# Editing a minibinder against a gamma carbonic anhydrase

The target is a gamma carbonic anhydrase family protein from Actinomycetota.

Target sequence: MYALGDAVPVIDPTAYVHPDATVIGTVTIGPESTVWPGAVLRGDYGSIVIGARTSVQDGTVIHATEELATVVGDDCTIGHLVHLEGCVVEDGSLIGSGSVVLHRVRVGRGGLVGAGAVVVGDTVVPPGGRALGIPAKVLPGGPDQAGLAAGAAVYVANGKRYRDQLRRID

Starting binder sequence: RTLADYLREVREEFERLVEENAGAPTPLARFRAVARQLLAAVERLIANNDVSEDEQVQVWAGFFRNMRELAIRLNDAYLQ

Folding the sequences together gives this model.
């Protein structure tokens, strides 16, 4: 983890940040959240906020602007190789692996961004809604909320496992 | 003192710090100032009150909830 001048990450003691994740500057990470290998949370230009019990998975890049923090709520799953910048992802959402979520996007509570989607600026995904494709289209119908919650909980448990059992052998 | 007292104190300090920093030049600067000062306040509260381990978990959760709310408020204000 890195401070940038006076900008220091604040990480809840119960959160798990993998040693190969990169966290820089103005970043807050709430309880039981997890940040996985190769993830980059770069709070240099702007603030990055990660809520509770949220996973930021392998290779994901989160950046922000001075005017727009990137905010991820509680119980979210931020899949592998995602790019978030200047957006708000509300509680219980799934951001599918390989997707891009740009400035001023709002993903409502329990929302889904499909794997590989590119969600262009100003898009609003309503609570329980979906955004799929390139460029992403907002579609009616909701993801299985119990399934989303179960998926998020898997990473909370795996974070505890990693804290307790991961050891470097070199 | 009770957990409810601790959480109320953290929230009151958060609101005071948000208002105290209303003159910050950018949303980033305001967020940084509140985060730094609220963090120090939470650390003092825990140290000065013999807050139990279980209560500390909840007090810290309060810190993160307040900072998230500030980030949302600042985004919303910018977009108005």
């Amino acid at each position: 983890m890195y401070a940038l001048g006076d900008a220091v990450p604040v990480i809840d003691p119960t959160a798990y940040v993998h040693p190969d994740a990169t966290v820089i500057g103005t970043v807050t990470i709430g309880p039981e959240s997890t940040v996985w290998p190769g993830a980059v949370l770069r709070g240099d230009y702007g603030s990055i906020v990660i809520g509770a019990r949220t996973s930021v998975q392998d290779g994901t890049v989160i950046h922000a602007t001075e005017e727009l923090a990137t905010v991820v709520g509680d119980d979210c799953t931020i899949g592998h190789l995602v790019h978030l910048e200047g957006c708000v992802v509300e509680d219980g959402s799934l951001i599918g692996s390989g997707s891009v979520v740009l400035h001023r996007v709002r993903v409502g509570r329990g929302g889904l961004v499909g794997a590989g989607a590119v969600v262009v600026g100003d898009t609003v995904v309503p609570p329980g809604g979906r955004a799929l494709g390139i460029p992403a289209k907002v579609l009616p119908g909701g993801p299985d909320q119990a399934g989303l919650a179960a998926g998020a909980a898997v990473y909370v448990a795996n974070g505890k496992r990693y804290r307790d059992q991961l050891r470097r052998i070199d | 003192r009770t957990l409810a007292d601790y959480l109320r104190e953290v929230r009151e300090e958060f609101e005071r710090l948000v208002e105290e920093n209303a003159g910050a030049p950018t949303p980033l600067a305001r967020f940084r100032a509140v985060a730094r000062q609220l963090l120090a306040a939470v650390e003092r509260l825990i140290a000065n009150n013999d807050v139990s381990e279980d209560e500390q978990v909840q007090v810290w959760a309060g810190f993160f909830r307040n900072m998230r709310e500030l980030a949302i408020r600042l985004n919303d204000a910018y977009l108005q």

Every structure and every verdict on binding below is a computer prediction, and no experiment stands behind any of them.

## Where helices 2 and 3 meet the target

Q: Trial 1 makes the edit R32->L in the parent, meaning the best design so far, which here is the starting binder. R32 sits on the binder's helix 2, where it hydrogen-bonds to the target's T26 and rests against it. Does R32->L leave the binder predicted to bind the target better or worse than the parent?

A: Much worse, by prediction, so the parent is unchanged. The model no longer settles on a trustworthy placement for the binder, which means there are no new contacts to read at L32. A likely reason is that leucine has no polar group with which to replace arginine's hydrogen bond to T26, and it brings a greasy side chain to a spot where a polar one had been working.

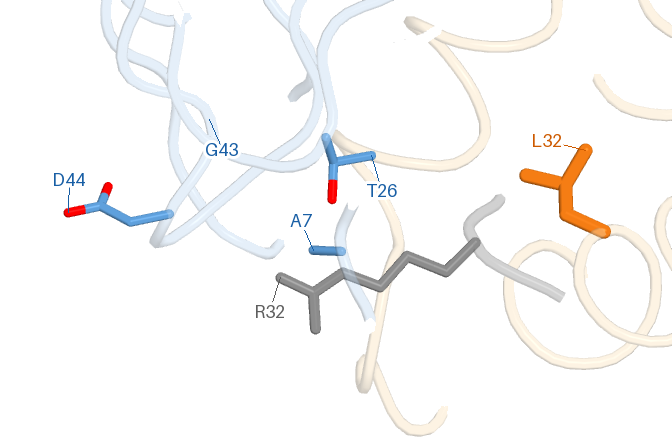
Close-up of R32->L, the variant laid onto the earlier design's pose, with target residues A7, T26, G43 and D44 drawn. These views use one predicted model apiece and draw its polar contacts as dashes; only those that persist from model to model count as bonds in the text.

Q: Trial 2 moves to helix 3 and makes the edit F63->L. In the parent, the F63 ring packs against the target's V10, a loop residue. What is the net effect on predicted binding?

A: No net effect is predicted, and the parent stays. L63 makes only slight contact with V10. Elsewhere, the binder's W60 picks up a contact with the target's P13, while the backbone hydrogen bond between the binder's L28 and the target's E66 disappears. Leucine is smaller than phenylalanine but still hydrophobic, which may be enough at a position that touches a single target residue.

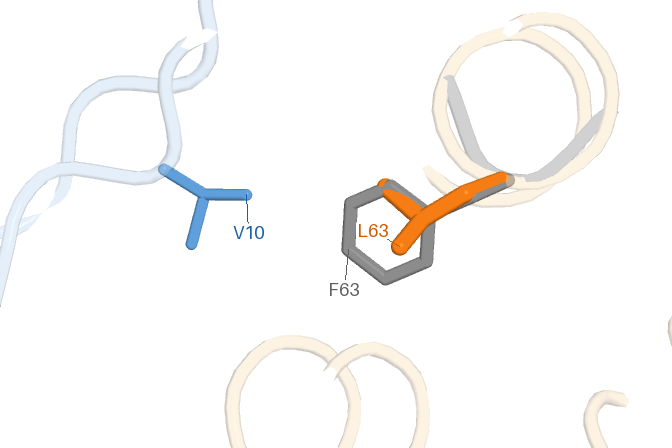
Close-up of F63->L, with target residue V10 drawn.

Q: Trial 3 makes the edit N75->L, also on helix 3. N75 packs against the target's L68 and A69, and its side chain hydrogen-bonds to the backbone of A69. Does N75->L confer improved recognition of the target, as modelled?

A: No, recognition is predicted to worsen, and the parent is kept. L75 still packs on L68 but loses A69 altogether. Two neighbours slip as well: the binder's L79 no longer packs on L68, and L28 loses its backbone hydrogen bond with E66. Leucine's nonpolar side chain cannot make the hydrogen bond that asparagine made, and here its packing does not seem to compensate.

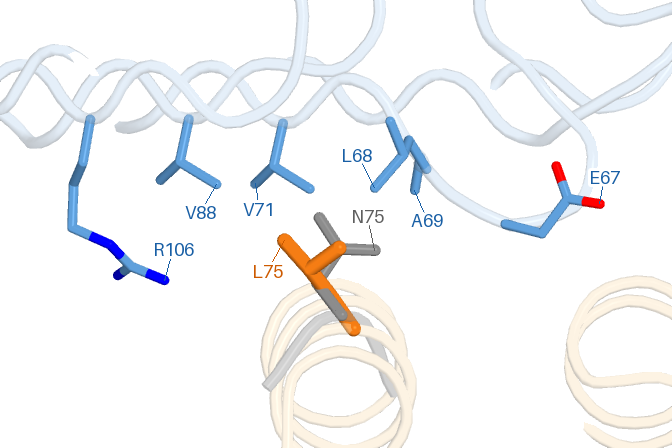
Close-up of N75->L, with target residues E67, L68, A69, V71, V88 and R106 drawn.

Q: Trial 4 returns to helix 2 with the edit F31->I. In the parent, F31 spreads over four target residues: T26, T28, S47 and V49. In terms of predicted binding, is the F31->I variant an improvement or a regression?

A: A regression, according to the model, so the parent carries on. I31 keeps its contact with S47 but gives up T26, T28 and V49. Over on helix 3, the binder's R68 also loses its salt bridge with the target's E90. Isoleucine is hydrophobic too, but it is smaller and has no ring, so it probably covers less of this patch.

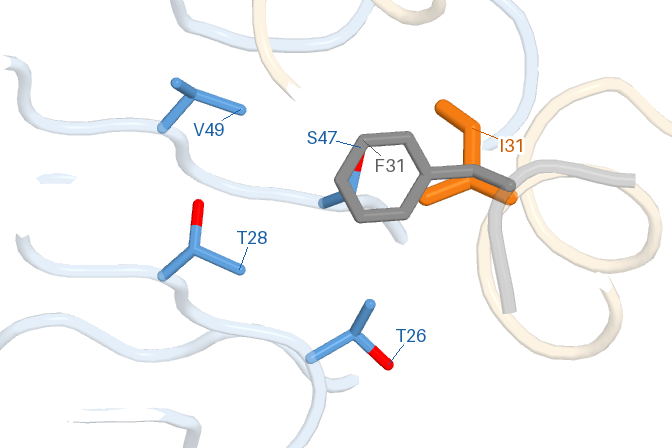
Close-up of F31->I, with target residues T26, T28, S47 and V49 drawn.

Q: Trial 5 makes the edit A71->L on helix 3. A71 is a small residue that only grazes the target's V49, A69 and V71. True or false: A71->L strengthens predicted binding to the target?

A: False; binding is predicted to get much weaker, and the parent stands. The model finds no placement it trusts, so L71 has no contacts worth reading. The plausible reading is one of size: alanine already lies close to the target, and the bulkier leucine may simply not fit.

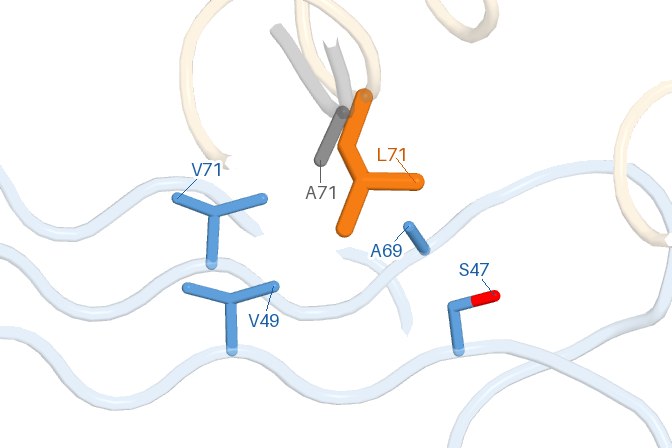
Close-up of A71->L, with target residues S47, V49, A69 and V71 drawn.

## Position 68, beside the target's acidic residues

Q: Trial 6 makes the edit R68->H on helix 3. R68 packs on the target's V49 and G73 and forms salt bridges with three acidic residues, D74, E90 and D91. Is complex formation with the target predicted to be favoured or disfavoured by R68->H?

A: Neither; predicted formation is unaffected, and the parent is unchanged. H68 packs on V49 and V71, and all three salt bridges are gone. Losing that much charge pairing might be expected to hurt. The new contact with V71 may make up for some of it, but the contacts do not clearly explain the tie.

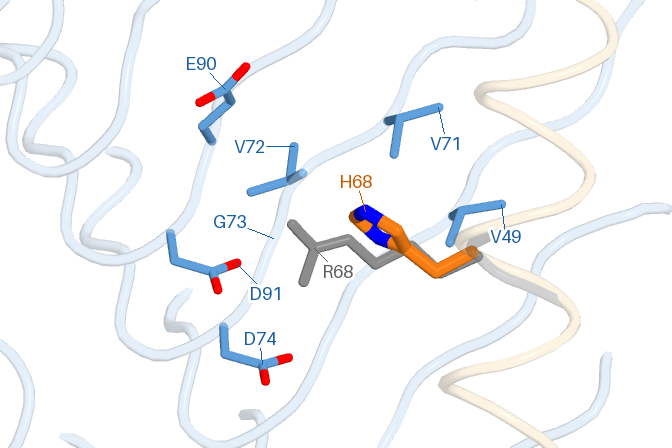
Close-up of R68->H, with target residues V49, V71, V72, G73, D74, E90 and D91 drawn.

Q: Trial 7 tries the edit R68->K at the same position, starting from the same arginine and its contacts with V49, G73, D74, E90 and D91. Does R68->K leave the binder predicted to bind better or worse than the parent?

A: Better, the model predicts, and R68->K is carried forward into a new parent. K68 packs on V49 and keeps salt bridges with D74 and D91, but not the one with E90 or the contact with G73. The binder's I72 also loses its contact with the target's V88. Lysine preserves the positive charge facing the acids, which fits a good result, but the list of contacts is shorter than before and does not say why lysine should beat arginine.

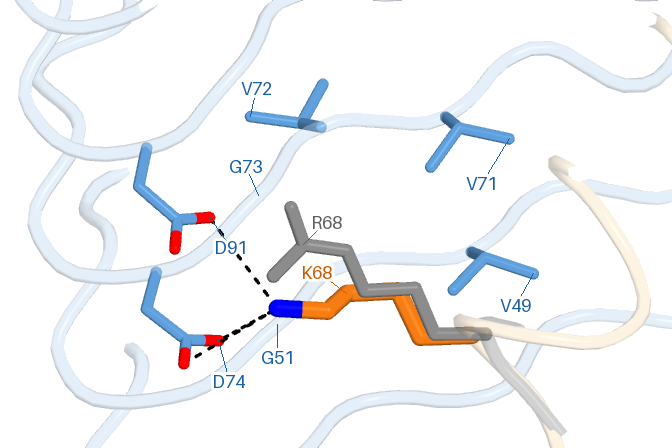
Close-up of R68->K, with target residues V49, G51, V71, V72, G73, D74 and D91 drawn.

Q: Trial 8 makes the edit K68->Q in that new parent. K68 now packs on V49 and pairs with D74 and D91. What is the net effect on predicted binding?

A: A net loss in predicted binding, so K68 stays in the parent. Q68 packs on V49 and V71, and both salt bridges vanish. Glutamine is polar but uncharged, so it cannot pair with the two aspartates as lysine does, and that is the likeliest cost.

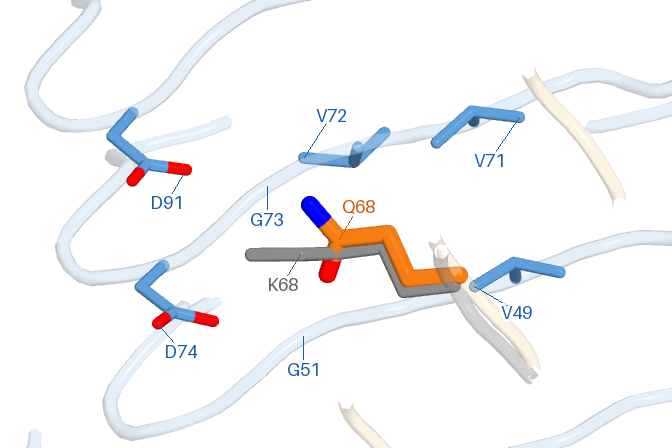
Close-up of K68->Q, with target residues V49, G51, V71, V72, G73, D74 and D91 drawn.

## Positions 75 and 31, one on each helix

Q: Trial 9 makes the edit N75->I on helix 3. As before, N75 packs on the target's L68 and A69 and hydrogen-bonds to the backbone of A69. Does N75->I confer improved recognition of the target in the model?

A: No, recognition is predicted to worsen by a large margin, and the parent is retained. I75 holds no lasting contact with the target, and the binder's L79 loses its packing on L68. Isoleucine's side chain cannot form the hydrogen bond that asparagine supplied, and in this model it gains no packing in exchange.

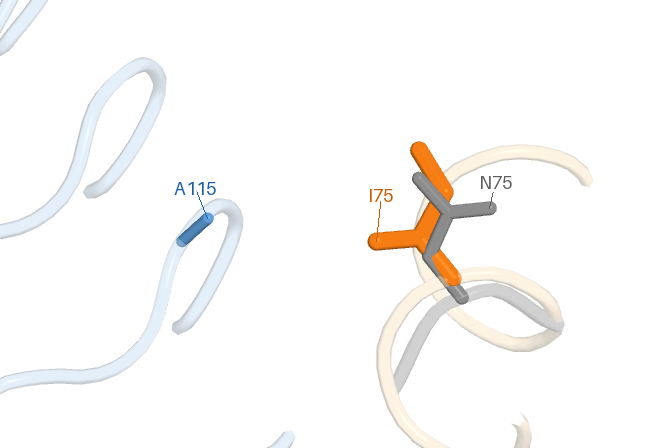
Close-up of N75->I, with the old binder laid onto the new pose and target residue A115 drawn.

Q: Trial 10 makes the edit F31->L on helix 2, where F31 covers the target's T26, T28, S47 and V49. In terms of predicted binding, is the F31->L variant an improvement or a regression?

A: A regression, and a large one by prediction; F31 remains in the parent. L31 makes only faint contact with S47 and A69. The binder's A71 does gain packing on V49, but that does not rescue the design. As with isoleucine at this position, the smaller side chain without a ring seems unable to cover what phenylalanine covers.

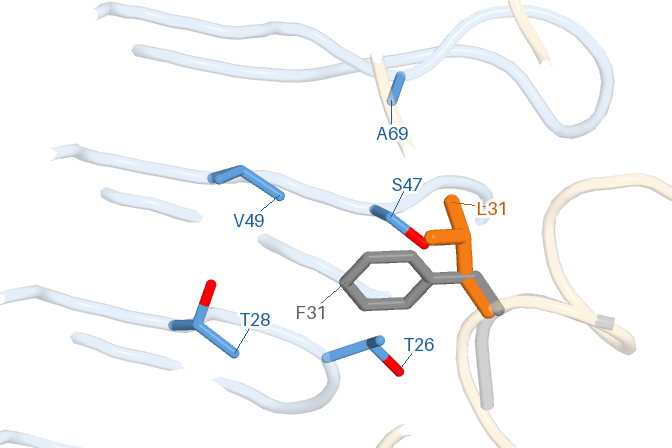
Close-up of F31->L, with target residues T26, T28, S47, V49 and A69 drawn.

Q: Trial 11 makes the edit N75->R, replacing the asparagine that packs on L68 and A69 and hydrogen-bonds to the backbone of A69. True or false: N75->R strengthens predicted binding to the target?

A: False; predicted binding is essentially unchanged, and the parent stays as it is. R75 packs on L68, A69, C87 and V88, and its side chain hydrogen-bonds to the backbone of both A69 and G86. Arginine is long and polar, so it can keep the old hydrogen bond while reaching further. Why the extra contacts bring no predicted gain is not clear from the contacts themselves.

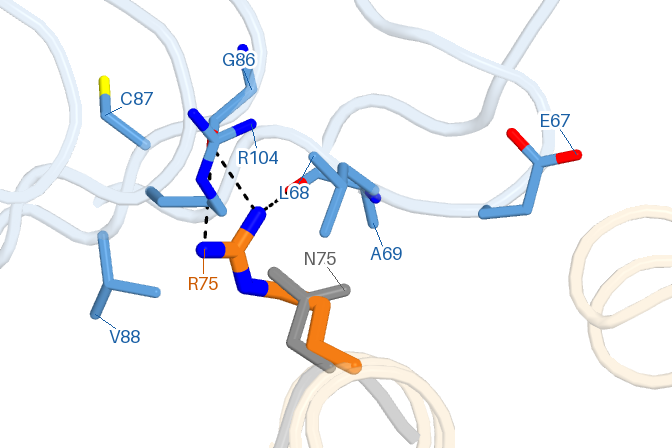
Close-up of N75->R, with target residues E67, L68, A69, G86, C87, V88 and R104 drawn.

## Around the target's V10

Q: Trial 12 makes the edit A35->R on helix 2. A35 has no lasting contact with the target in the parent. Is complex formation predicted to be favoured or disfavoured by A35->R?

A: Favoured, by prediction, and A35->R joins R68->K in the new parent. R35 packs on the target's V10, and its side chain hydrogen-bonds to T28 and to the backbone of V8 and V27. The binder's I72 also regains its contact with V88. The likely reason is reach: a long, polar side chain can meet polar groups on the target that alanine's short one could not.

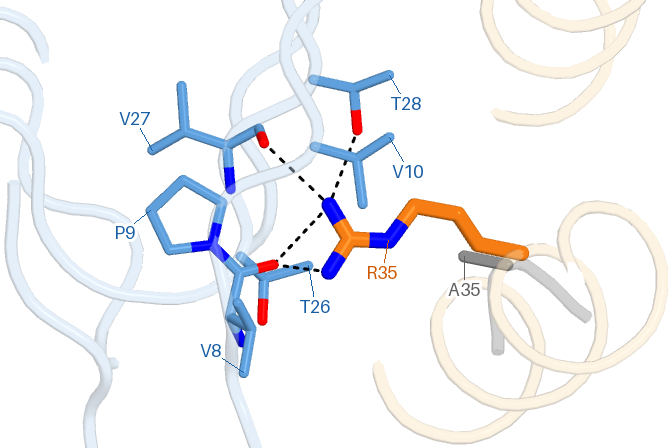
Close-up of A35->R, with target residues V8, P9, V10, T26, V27 and T28 drawn.

Q: Trial 13 makes the edit F64->Y on helix 3. F64 is the broadest contact in the interface, packing on the target's V10, I11, D12, T28, I29, G30 and P31. Does F64->Y leave the binder predicted to bind better or worse than the parent?

A: Neither; predicted binding looks about equal, and the parent holds. Y64 keeps all of those contacts except I11 and adds a side-chain hydrogen bond to the backbone of D12. The binder's L28 loses its backbone hydrogen bond with E66. Tyrosine retains the aromatic ring, which probably explains why so much of the packing survives.

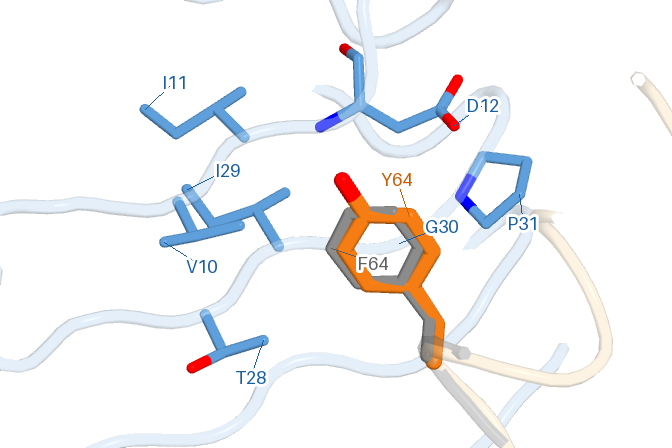
Close-up of F64->Y, with target residues V10, I11, D12, T28, I29, G30 and P31 drawn.

Q: Trial 14 makes the edit L39->M on helix 2, where L39 packs on the target's V10. What is the net effect on predicted binding?

A: No net effect is predicted, so the parent keeps L39. M39 packs on V10 just as leucine did. Some contacts elsewhere drop out: the binder's P27 with E67, L28's backbone hydrogen bond with E66, and F64 with I11. Leucine and methionine are both hydrophobic and similar in size, so a tie is unsurprising.

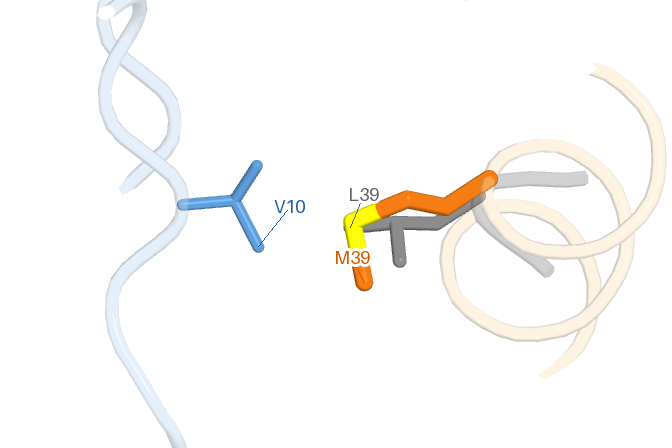
Close-up of L39->M, with target residue V10 drawn.

## Around the target's T26, L68 and D74

Q: Trial 15 makes the edit R32->K on helix 2. In the current parent, R32 hydrogen-bonds to the target's T26. Does R32->K confer improved recognition of the target, as predicted?

A: No; predicted recognition is unaffected, and the parent is unchanged. K32 gives up T26 and instead forms a salt bridge with the target's D6. Lysine keeps the positive charge, and pairing with an acidic residue may offset the lost hydrogen bond.

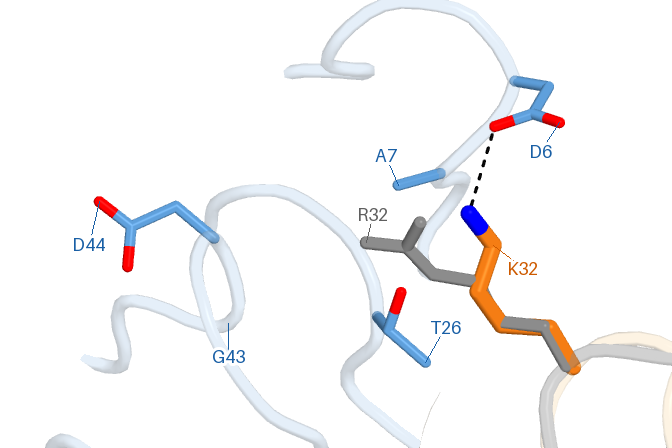
Close-up of R32->K, with target residues D6, A7, T26, G43 and D44 drawn.

Q: Trial 16 makes the edit N75->I again, this time in a parent that also carries R35. N75 still packs on L68 and A69 and hydrogen-bonds to the backbone of A69. In terms of predicted binding, is this variant an improvement or a regression?

A: Neither; it is predicted to perform on par, and the parent stays. I75 now packs on L68, A69 and V88, although the binder's I72 loses V88. Hydrophobic packing may be standing in for the lost hydrogen bond. The only difference from the earlier parent is R35, which may make the interface more tolerant, though the contacts do not prove it.

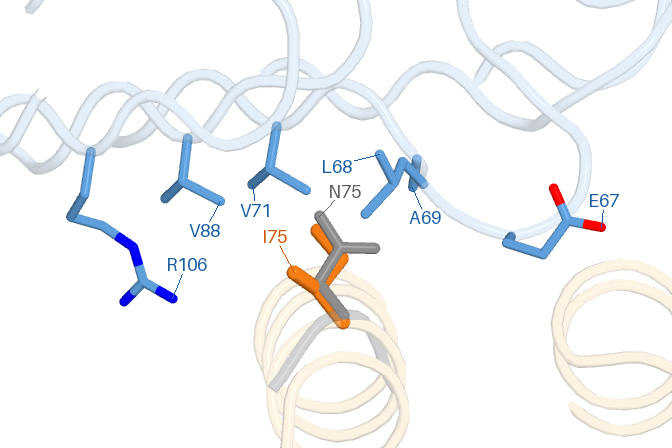
Close-up of N75->I in the parent carrying R35, with target residues E67, L68, A69, V71, V88 and R106 drawn.

Q: Trial 17 makes the edit K68->V on helix 3, where K68 packs on V49 and forms salt bridges with D74 and D91. True or false: K68->V strengthens predicted binding to the target?

A: False; binding is predicted to be essentially unchanged, and K68 remains in the parent. V68 still packs on V49 but carries no charge. The binder's R65 now makes salt bridges with both D74 and D91, and R35 adds packing on T28, while F64 loses I11. The positive charge supplied by R65 probably compensates for the missing lysine.

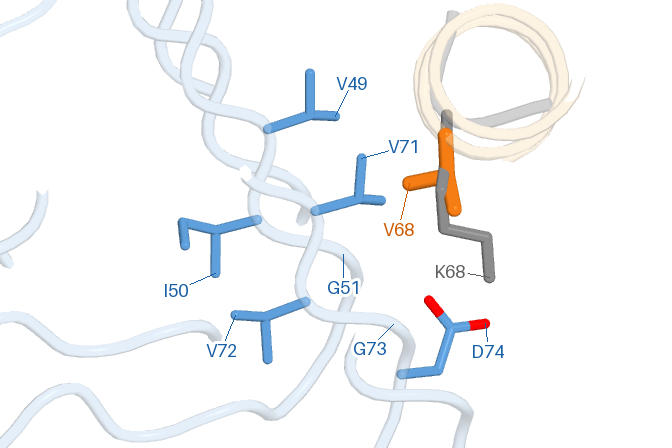
Close-up of K68->V, with target residues V49, I50, G51, V71, V72, G73 and D74 drawn.

Q: Trial 18 makes the edit N75->Y, replacing the asparagine that packs on L68 and A69 and hydrogen-bonds to the backbone of A69. Is complex formation predicted to be favoured or disfavoured by N75->Y?

A: Neither; predicted formation is unaffected, and the parent stands. Y75 packs on L68, A69, G86, C87 and V88, and its side chain hydrogen-bonds to the backbone of G86 and R104. Against that, P27 loses E67, L28 loses its backbone hydrogen bond with E66, and I72 loses V88. Gains from the larger aromatic side chain may be cancelled by these losses.

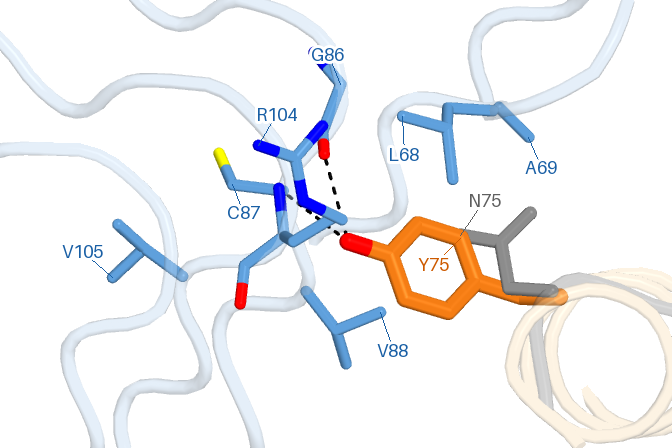
Close-up of N75->Y, with target residues L68, A69, G86, C87, V88, R104 and V105 drawn.

## What this target wants from a binder

The best design overall is the starting binder with A35->R/R68->K. It is predicted to bind far better than the start, and each edit was predicted to help when it was added.

Final binder sequence: RTLADYLREVREEFERLVEENAGAPTPLARFRAVRRQLLAAVERLIANNDVSEDEQVQVWAGFFRNMKELAIRLNDAYLQ

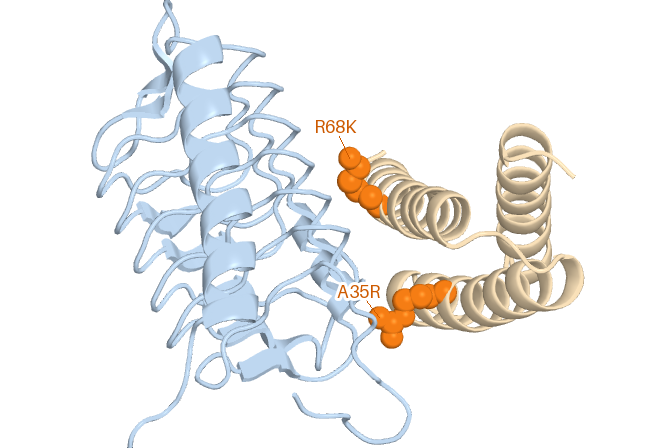
The whole final complex, with the target in pale blue, the binder in pale orange, and the side chains that differ from the start, R35 and K68, as orange spheres.

On helix 2, the predictions favor an aromatic side chain at position 31, over the target's T26, S47 and V49; both smaller aliphatic replacements did worse. At position 35 they favor arginine, which reaches V8, V10, V27 and T28. Position 32 seems to want a positively charged residue: lysine matched arginine, while leucine was far worse, though the two were tried in different parents.

On helix 3, the predictions favor lysine at position 68, near D74 and D91. Glutamine was worse there, but valine tied when R65 took over the salt bridges, so what seems to matter is having a positive charge nearby. Position 64 keeps its broad packing with either phenylalanine or tyrosine. Positions 63 and 39, which touch V10, accept other hydrophobic residues.

Position 75 is the least settled. Asparagine was never beaten, arginine and tyrosine tied with it, leucine was worse, and isoleucine went from far worse to level once R35 was present. A side chain that can hydrogen-bond looks like the safer choice.

The predictions also advise against adding bulk at position 71, where leucine in place of alanine was costly, and against trading the ring at 31 or the charge at 32 for a plain aliphatic side chain.